Antibody Fv variants against the transcriptional regulator ImmR

The target was the HTH-type transcriptional regulator ImmR from Clostridia.

Target sequence: MSVGDHIKNARKSVGMTQKELAEKCGAAEITIRQYESNKREPRNDQLMKIARILNVELYDLLGYTAPEQKEHVQKARSQVLQDRMAEREKKTVSLETQITRSQETVLQYMESLNGNGQAEAIRLVELLTKIPEYKKERK

Starting Fv, numbered sequentially along each chain: VH: QVQLQESGPGLVKPSETLSLTCTVSGFSVSGYANHWVRQAPGKGLEWLGVITKLGRLYYNTPFTSRLTISVDTSKNQFSLKLSSVTAADTAVYYCARSELSAFDHWGQGTLVTVSS VL: EIVLTQSPDFQSVTPKEKVTITCRASQSVDILLHWYQQKPDQSPKLLIKHATELESGIPSRFSGSGSGTDFTLTINSLEAEDAATYYCQQGLIAPPTFGQGTKLEIK

Co-folded model of the target and the binder:
Amino acid sequence: MSVGDHIKNARKSVGMTQKELAEKCGAAEITIRQYESNKREPRNDQLMKIARILNVELYDLLGYTAPEQKEHVQKARSQVLQDRMAEREKKTVSLETQITRSQETVLQYMESLNGNGQAEAIRLVELLTKIPEYKKERK
Amino acid sequence: QVQLQESGPGLVKPSETLSLTCTVSGFSVSGYANHWVRQAPGKGLEWLGVITKLGRLYYNTPFTSRLTISVDTSKNQFSLKLSSVTAADTAVYYCARSELSAFDHWGQGTLVTVSS
Amino acid sequence: EIVLTQSPDFQSVTPKEKVTITCRASQSVDILLHWYQQKPDQSPKLLIKHATELESGIPSRFSGSGSGTDFTLTINSLEAEDAATYYCQQGLIAPPTFGQGTKLEIK
């Protein structure tokens, strides 16, 4: 594998796009594409920056020649990658639970109100949606 | 606080397998590159191998046929097995972690003596 | 494999003097050259990383310089506790390699 192949693999393993890596490096997206397609070879200072941004070791980008690939190598890699995936899944589930609880809390408050109270609560929530500071960022 | 601690038998017979475990705390074993380095008595430091943040294993060339590094992320440990040992494998064995190739934390080291 | 050659192998020095240890690489290692201190019966301790960066908790009397093939560790005012063996290590080209060491003793 070339250095460009290692950069691509490391970037993908942390779920980062070429555009995101370029922005964090202060480089053009085309420059990252050129590194990954082996049309341009990054200098060592650029490799160190990429390693810090991707949160990987320099050896993951430079790579040793892998004639030492043995069965246990695949097992070790699988364990590390599975551990990283499990940690990402925990974060996702925790976030979804938090959003659901906020919505449940509002429903509980609505259920404690009479019809006039519910109409007023709807009106108040509608007014909040008109305040720019409280609006979701447009996707 | 970051700590690494080697454990395993201090005496190994010739032709047998040397087996050591490094237990880490204060960081995840999968979050840093983790290495084995050894030092024969009165000699310098010799790098043996690494498991990287991406789970890749690399071995120093003289050891490629005898060395196995493994990891157990659930126990926050990584391990060394060196087969077919001789007296030349008598050394203090260190585990160490690295960041951008600098070994910033080391275990205390464990002496392994290869003797009949 | 990159050979790192340290100089001197051994030095006996007077406290409060300036000490200079050199490390020469057989080919360029850019700035990926690191310095360690090892006292008897202890593990190595990182002093300087990436040629010039002082590791957290290391006294400011230690400094590093150089790039490419020629590197220097300097101790500006030697203290008795600095008696140890010092190693350089390169981390650019696999395998990582260490210098042969420089032993400092205090007169």

None of these binders was made or assayed; their structures and binding effects are all predictions.

The first candidate combined VH Thr52Leu and VL Ile31Gly. The CDR-H2 threonine had hydrogen-bonded to target Asp60, and the CDR-L1 isoleucine had rested against target Met48. The predicted effect was neutral, so the starting design remained the incumbent. The leucine lay against target Tyr59 and Asp60, while the glycine made no lasting contact. New packing may have offset the losses.

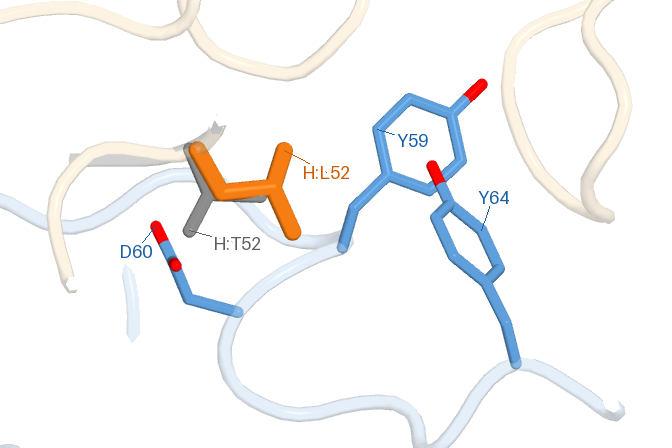
VH Thr52Leu, with the old side chain gray, the new one orange, and target Tyr59, Asp60 and Tyr64 blue. Dashes in these pictures mark polar contacts in a single prediction; the text goes by what most predictions agree on, which may be fewer bonds.

Next came VH Leu54Gly with VL Asp30Thr. The CDR-H2 leucine had nestled among target Ala10, Val56 and Asp60, whereas the aspartate had only grazed target Asn44. The pair was predicted to destabilize the complex. No reliable pose emerged, but emptying the leucine's largely nonpolar site was a plausible cause.

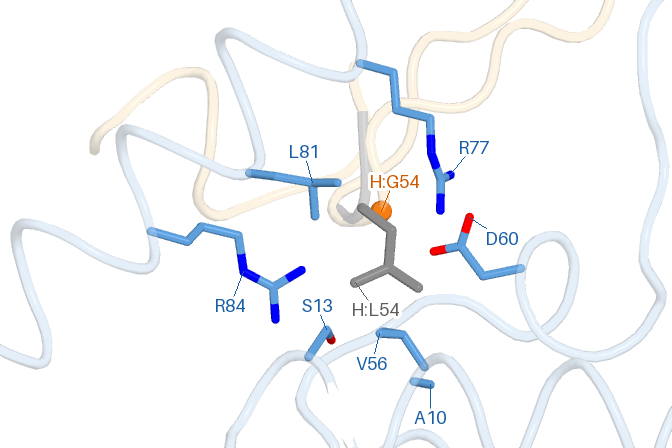
VH Leu54Gly near target Ala10, Val56 and Asp60.

VH Ile51Val was tried with VH Ser101Tyr. The isoleucine had touched target Val80, and the serine's backbone, in CDR-H3, had hydrogen-bonded to target Glu57. The predicted effect was negative. The Fv could not be placed with confidence, leaving both lost packing and crowding by tyrosine as possibilities.

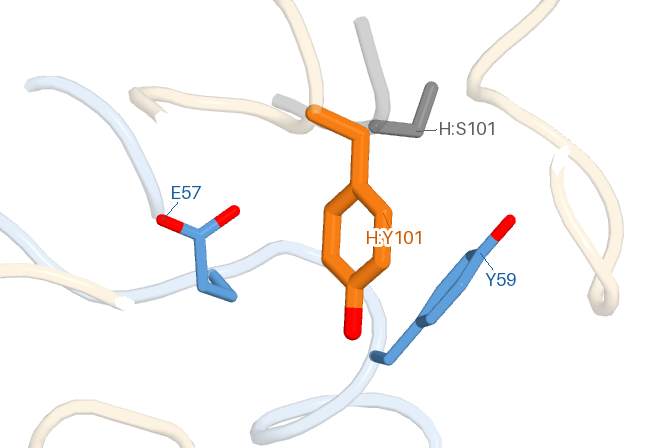
VH Ser101Tyr beside target Glu57 and Tyr59.

Another candidate paired VH Glu99Ile in CDR-H3 with VL Leu92Phe in CDR-L3. The glutamate had brushed target Glu57, and the leucine had scarcely reached target Leu58 and Leu62. Together the replacements were predicted to stabilize the complex greatly, and this became the incumbent. In a shifted pose, the phenylalanine packed against target Leu58, while the isoleucine only skimmed target Asn55 and Glu57. Better hydrophobic contact, removal of a negative charge near Glu57, or both could have been responsible.

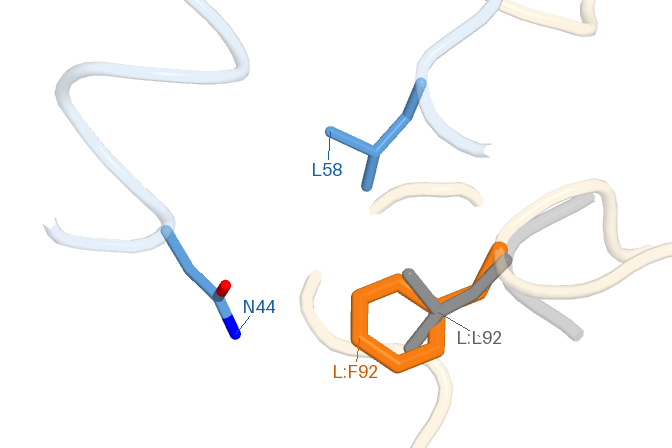
VL Leu92Phe near target Asn44 and Leu58, with the old binder superposed on the new pose.

VH Thr52Tyr and VL Glu53Asp followed. The threonine had hydrogen-bonded to target Asp60, and the CDR-L2 glutamate had formed a salt bridge with target Arg52. Here the predicted effect was strongly negative, and there was no dependable pose. Since leucine had been tolerated at VH 52, tyrosine may simply have been too large, though the shorter aspartate might also have weakened the salt bridge.

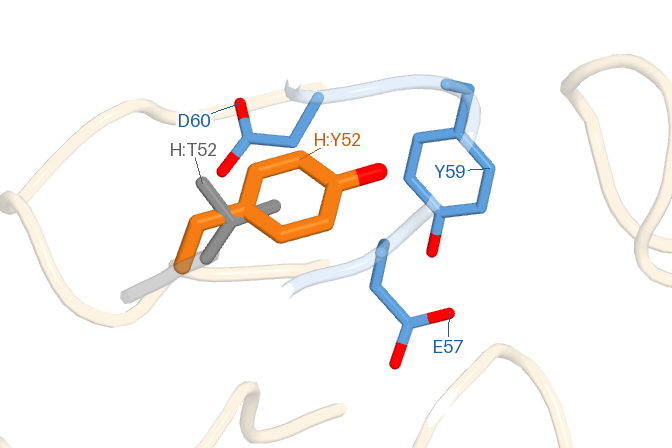
VH Thr52Tyr, superposed on the earlier pose, near target Glu57, Tyr59 and Asp60.

The next candidate carried VH Lys53Thr and VH Ser101Gly. The lysine had hydrogen-bonded to the backbone of target Leu54, and the serine's backbone to target Glu57. The predicted effect was positive, and both replacements were kept. The pose moved, with the threonine bonding to target Arg84 and the backbone of target Asn55, and VH Ser28 and Ser30 bonding to target Asp83. Glycine preserved the Glu57 bond. The new polar contacts or a less crowded CDR-H3 may have helped.

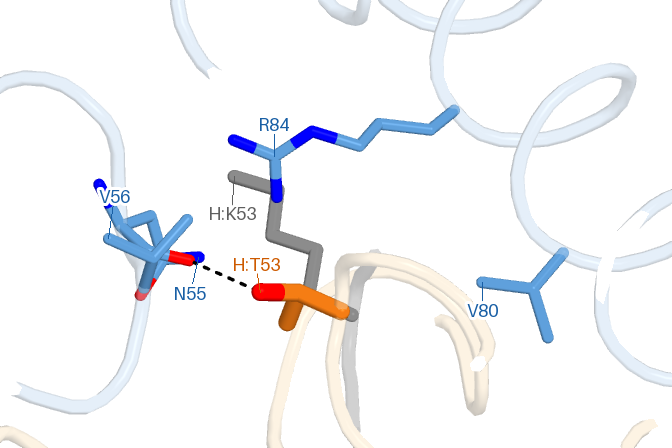
VH Lys53Thr near target Asn55 and Arg84, with the old binder superposed on the new pose.

VH Arg56Phe was then combined with VL Leu32Val. The arginine had made a salt bridge with target Asp60 and hydrogen bonds to its backbone and to target His6, but sat near the like charge of target Arg77. The leucine had contacted target Met48 and Leu58. Predicted stability was essentially unchanged, and the incumbent stayed. The phenylalanine lay against Arg77, and the valine retained only Leu58. Relief of charge repulsion perhaps balanced the lost contacts.

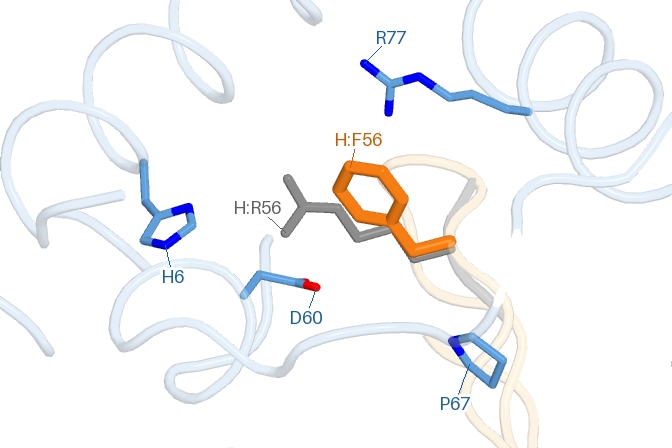
VH Arg56Phe among target His6, Asp60 and Arg77.

VH Leu54Phe came with VL Gly91Pro. The leucine had sat against target Ala10, Val56 and Asp60, and the glycine had lightly touched target Tyr59. This candidate was predicted to destabilize the complex severely. Without a trustworthy pose the cause stayed open: the ring might not have fitted, or proline might have distorted CDR-L3.

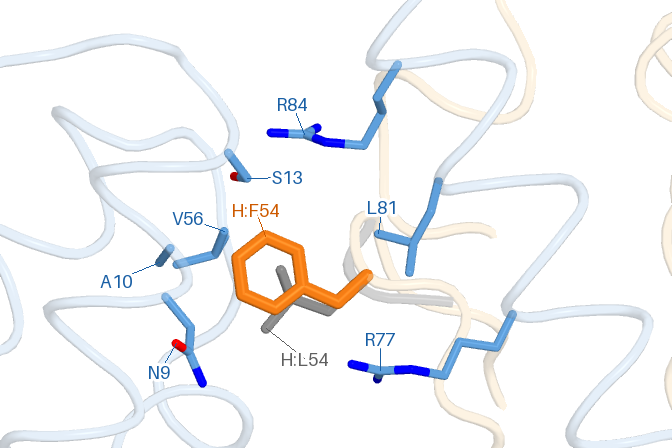
VH Leu54Phe near target Ala10, Val56 and Leu81.

VH Thr53Val altered only the residue that had bonded to target Arg84 and the Asn55 backbone. Its predicted effect was negative. Valine packed against target Val56 and Arg84, but offered a methyl in place of the hydroxyl, suggesting that hydrogen bonding mattered more here than shape alone.

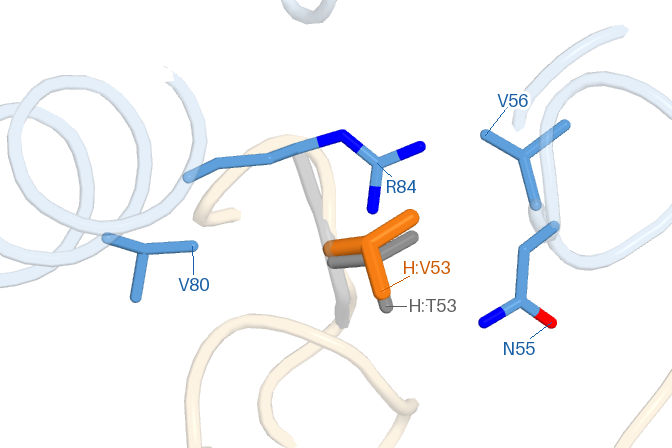
VH Thr53Val beside target Asn55, Val56 and Arg84.

VL Pro96Val changed a CDR-L3 residue in marginal contact with target Tyr59. It was predicted to stabilize the complex and joined the incumbent. Valine touched Tyr59 just as lightly, so local contacts did not explain the gain. Elsewhere, VH Arg56 and Leu57 engaged target Tyr64, and VH Leu54 reached target Arg84 as VH Thr53 lost its bond to it, hinting at an indirect adjustment.

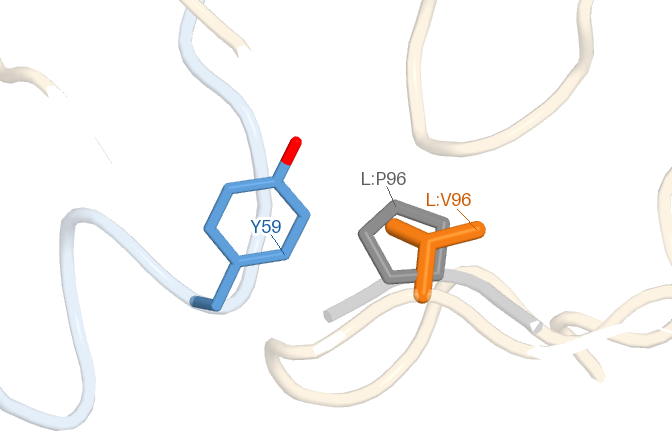
VL Pro96Val beside target Tyr59.

VH Gly101Leu added a side chain where the backbone had bonded to target Glu57. The predicted effect was sharply negative. That bond survived, and the leucine contacted target Glu57 and Tyr59, but VH Arg56 lost target His6, and both it and VH Leu57 let go of target Tyr64. Bulk here probably disturbed the seating of CDR-H2, and might also explain the earlier tyrosine result.

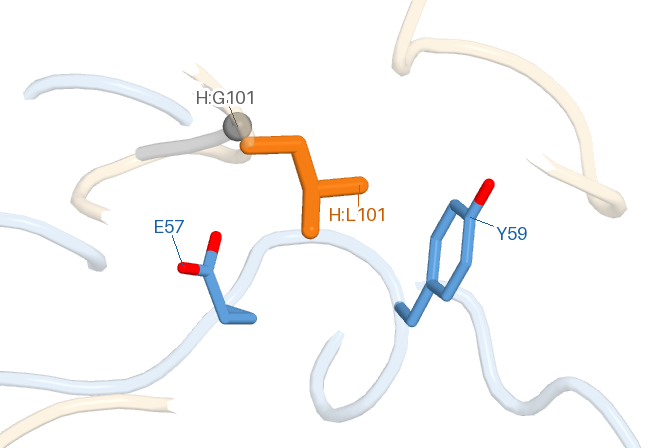
VH Gly101Leu beside target Glu57 and Tyr59.

VH Arg56Tyr replaced the arginine that had engaged target His6, Asp60 and Tyr64. It was predicted to destabilize the complex. Tyrosine leaned on target Asp60 and Arg77 without the former polar bonds, and VH Leu57 lost target Tyr64 and Pro67. Phenylalanine had been tolerated in a paired replacement before these Tyr64 contacts formed, so arginine's value may have depended on that surrounding network.

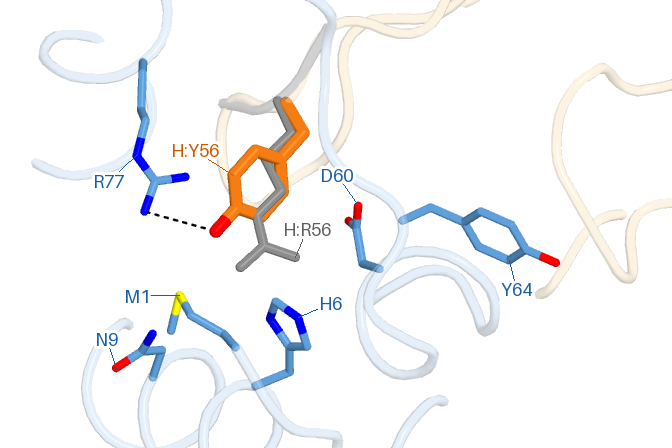
VH Arg56Tyr among target His6, Asp60, Tyr64 and Arg77.

VH Arg56Tyr was also paired with VH Leu57Gln. Alongside the arginine's contacts, the leucine had touched target Pro67 and Val73 and bonded through its backbone to target Tyr64. The predicted effect was again negative. Tyrosine contacted target Thr65 and hydrogen-bonded to target Arg77, but glutamine made only glancing contacts, and VH Tyr59 lost target Pro67 and His72. The new interactions apparently did not repay those surrendered.

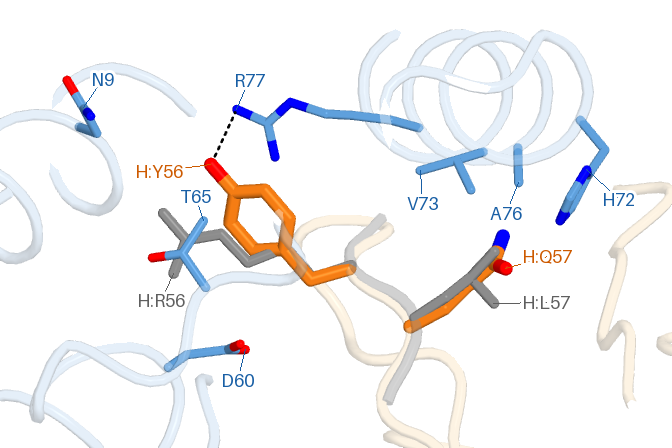
VH Arg56Tyr and Leu57Gln near target Thr65, His72, Val73 and Arg77.

VH Leu54Trp was combined with VH Tyr59Thr. The leucine had packed against target Ala10, Val56, Asp60 and Arg84; the tyrosine had touched target Pro67 and bonded to target His72. The pair was predicted to destabilize the complex greatly. Tryptophan reached target Asn9 but left Val56 and Arg84, threonine held no steady contact, and VH Arg56 lost its salt bridge. Either the oversized indole or the missing tyrosine could have been to blame.

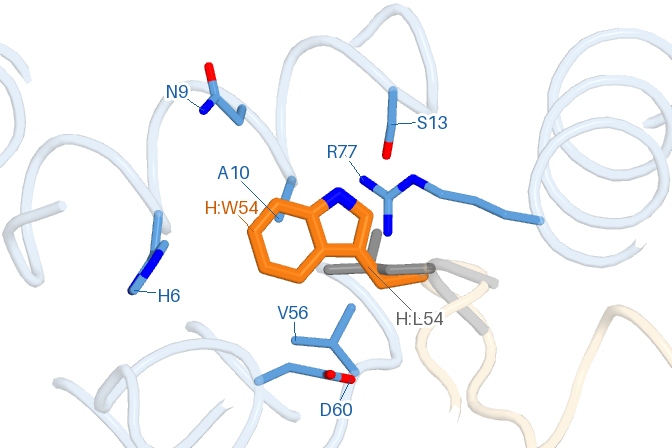
VH Leu54Trp near target Asn9, Ala10, Val56 and Asp60.

The best design carried VH Lys53Thr, Glu99Ile and Ser101Gly with VL Leu92Phe and Pro96Val. It was predicted to form a far more stable complex than the starting Fv, with a confidently modelled interface.

Final Fv: VH: QVQLQESGPGLVKPSETLSLTCTVSGFSVSGYANHWVRQAPGKGLEWLGVITTLGRLYYNTPFTSRLTISVDTSKNQFSLKLSSVTAADTAVYYCARSILGAFDHWGQGTLVTVSS VL: EIVLTQSPDFQSVTPKEKVTITCRASQSVDILLHWYQQKPDQSPKLLIKHATELESGIPSRFSGSGSGTDFTLTINSLEAEDAATYYCQQGFIAPVTFGQGTKLEIK

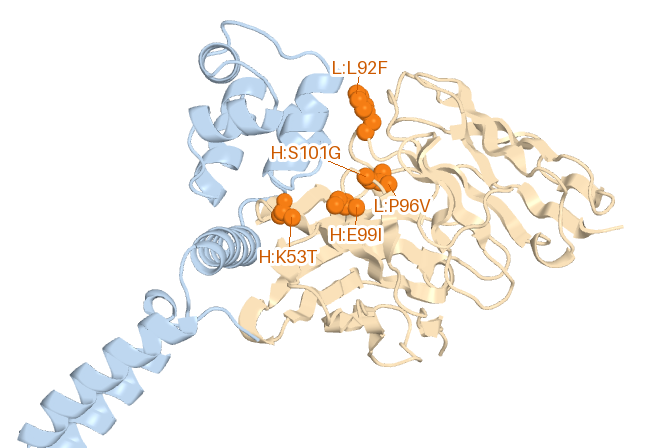
The final complex, with the target pale blue, the binder pale orange and side chains differing from the start as orange spheres.

The predictions favored an interface carried largely by CDR-H2: leucine at VH 54 against target Ala10 and Val56, a small hydroxyl-bearing residue at VH 53, arginine at VH 56 reaching target Asp60, and VH Leu57 and Tyr59 against target Pro67. CDR-H3 held target Glu57 partly through its backbone and fared best with glycine at VH 101. An uncharged VH 99 and an aromatic VL 92 against target Leu58 were favored as a pair, and valine at VL 96 on its own. The predictions argued against bulk at VH 101, valine at VH 53 and tyrosine at VH 56. Less certainly, because the evidence came from paired replacements, they also disfavored glycine or aromatics at VH 54 and tyrosine at VH 52.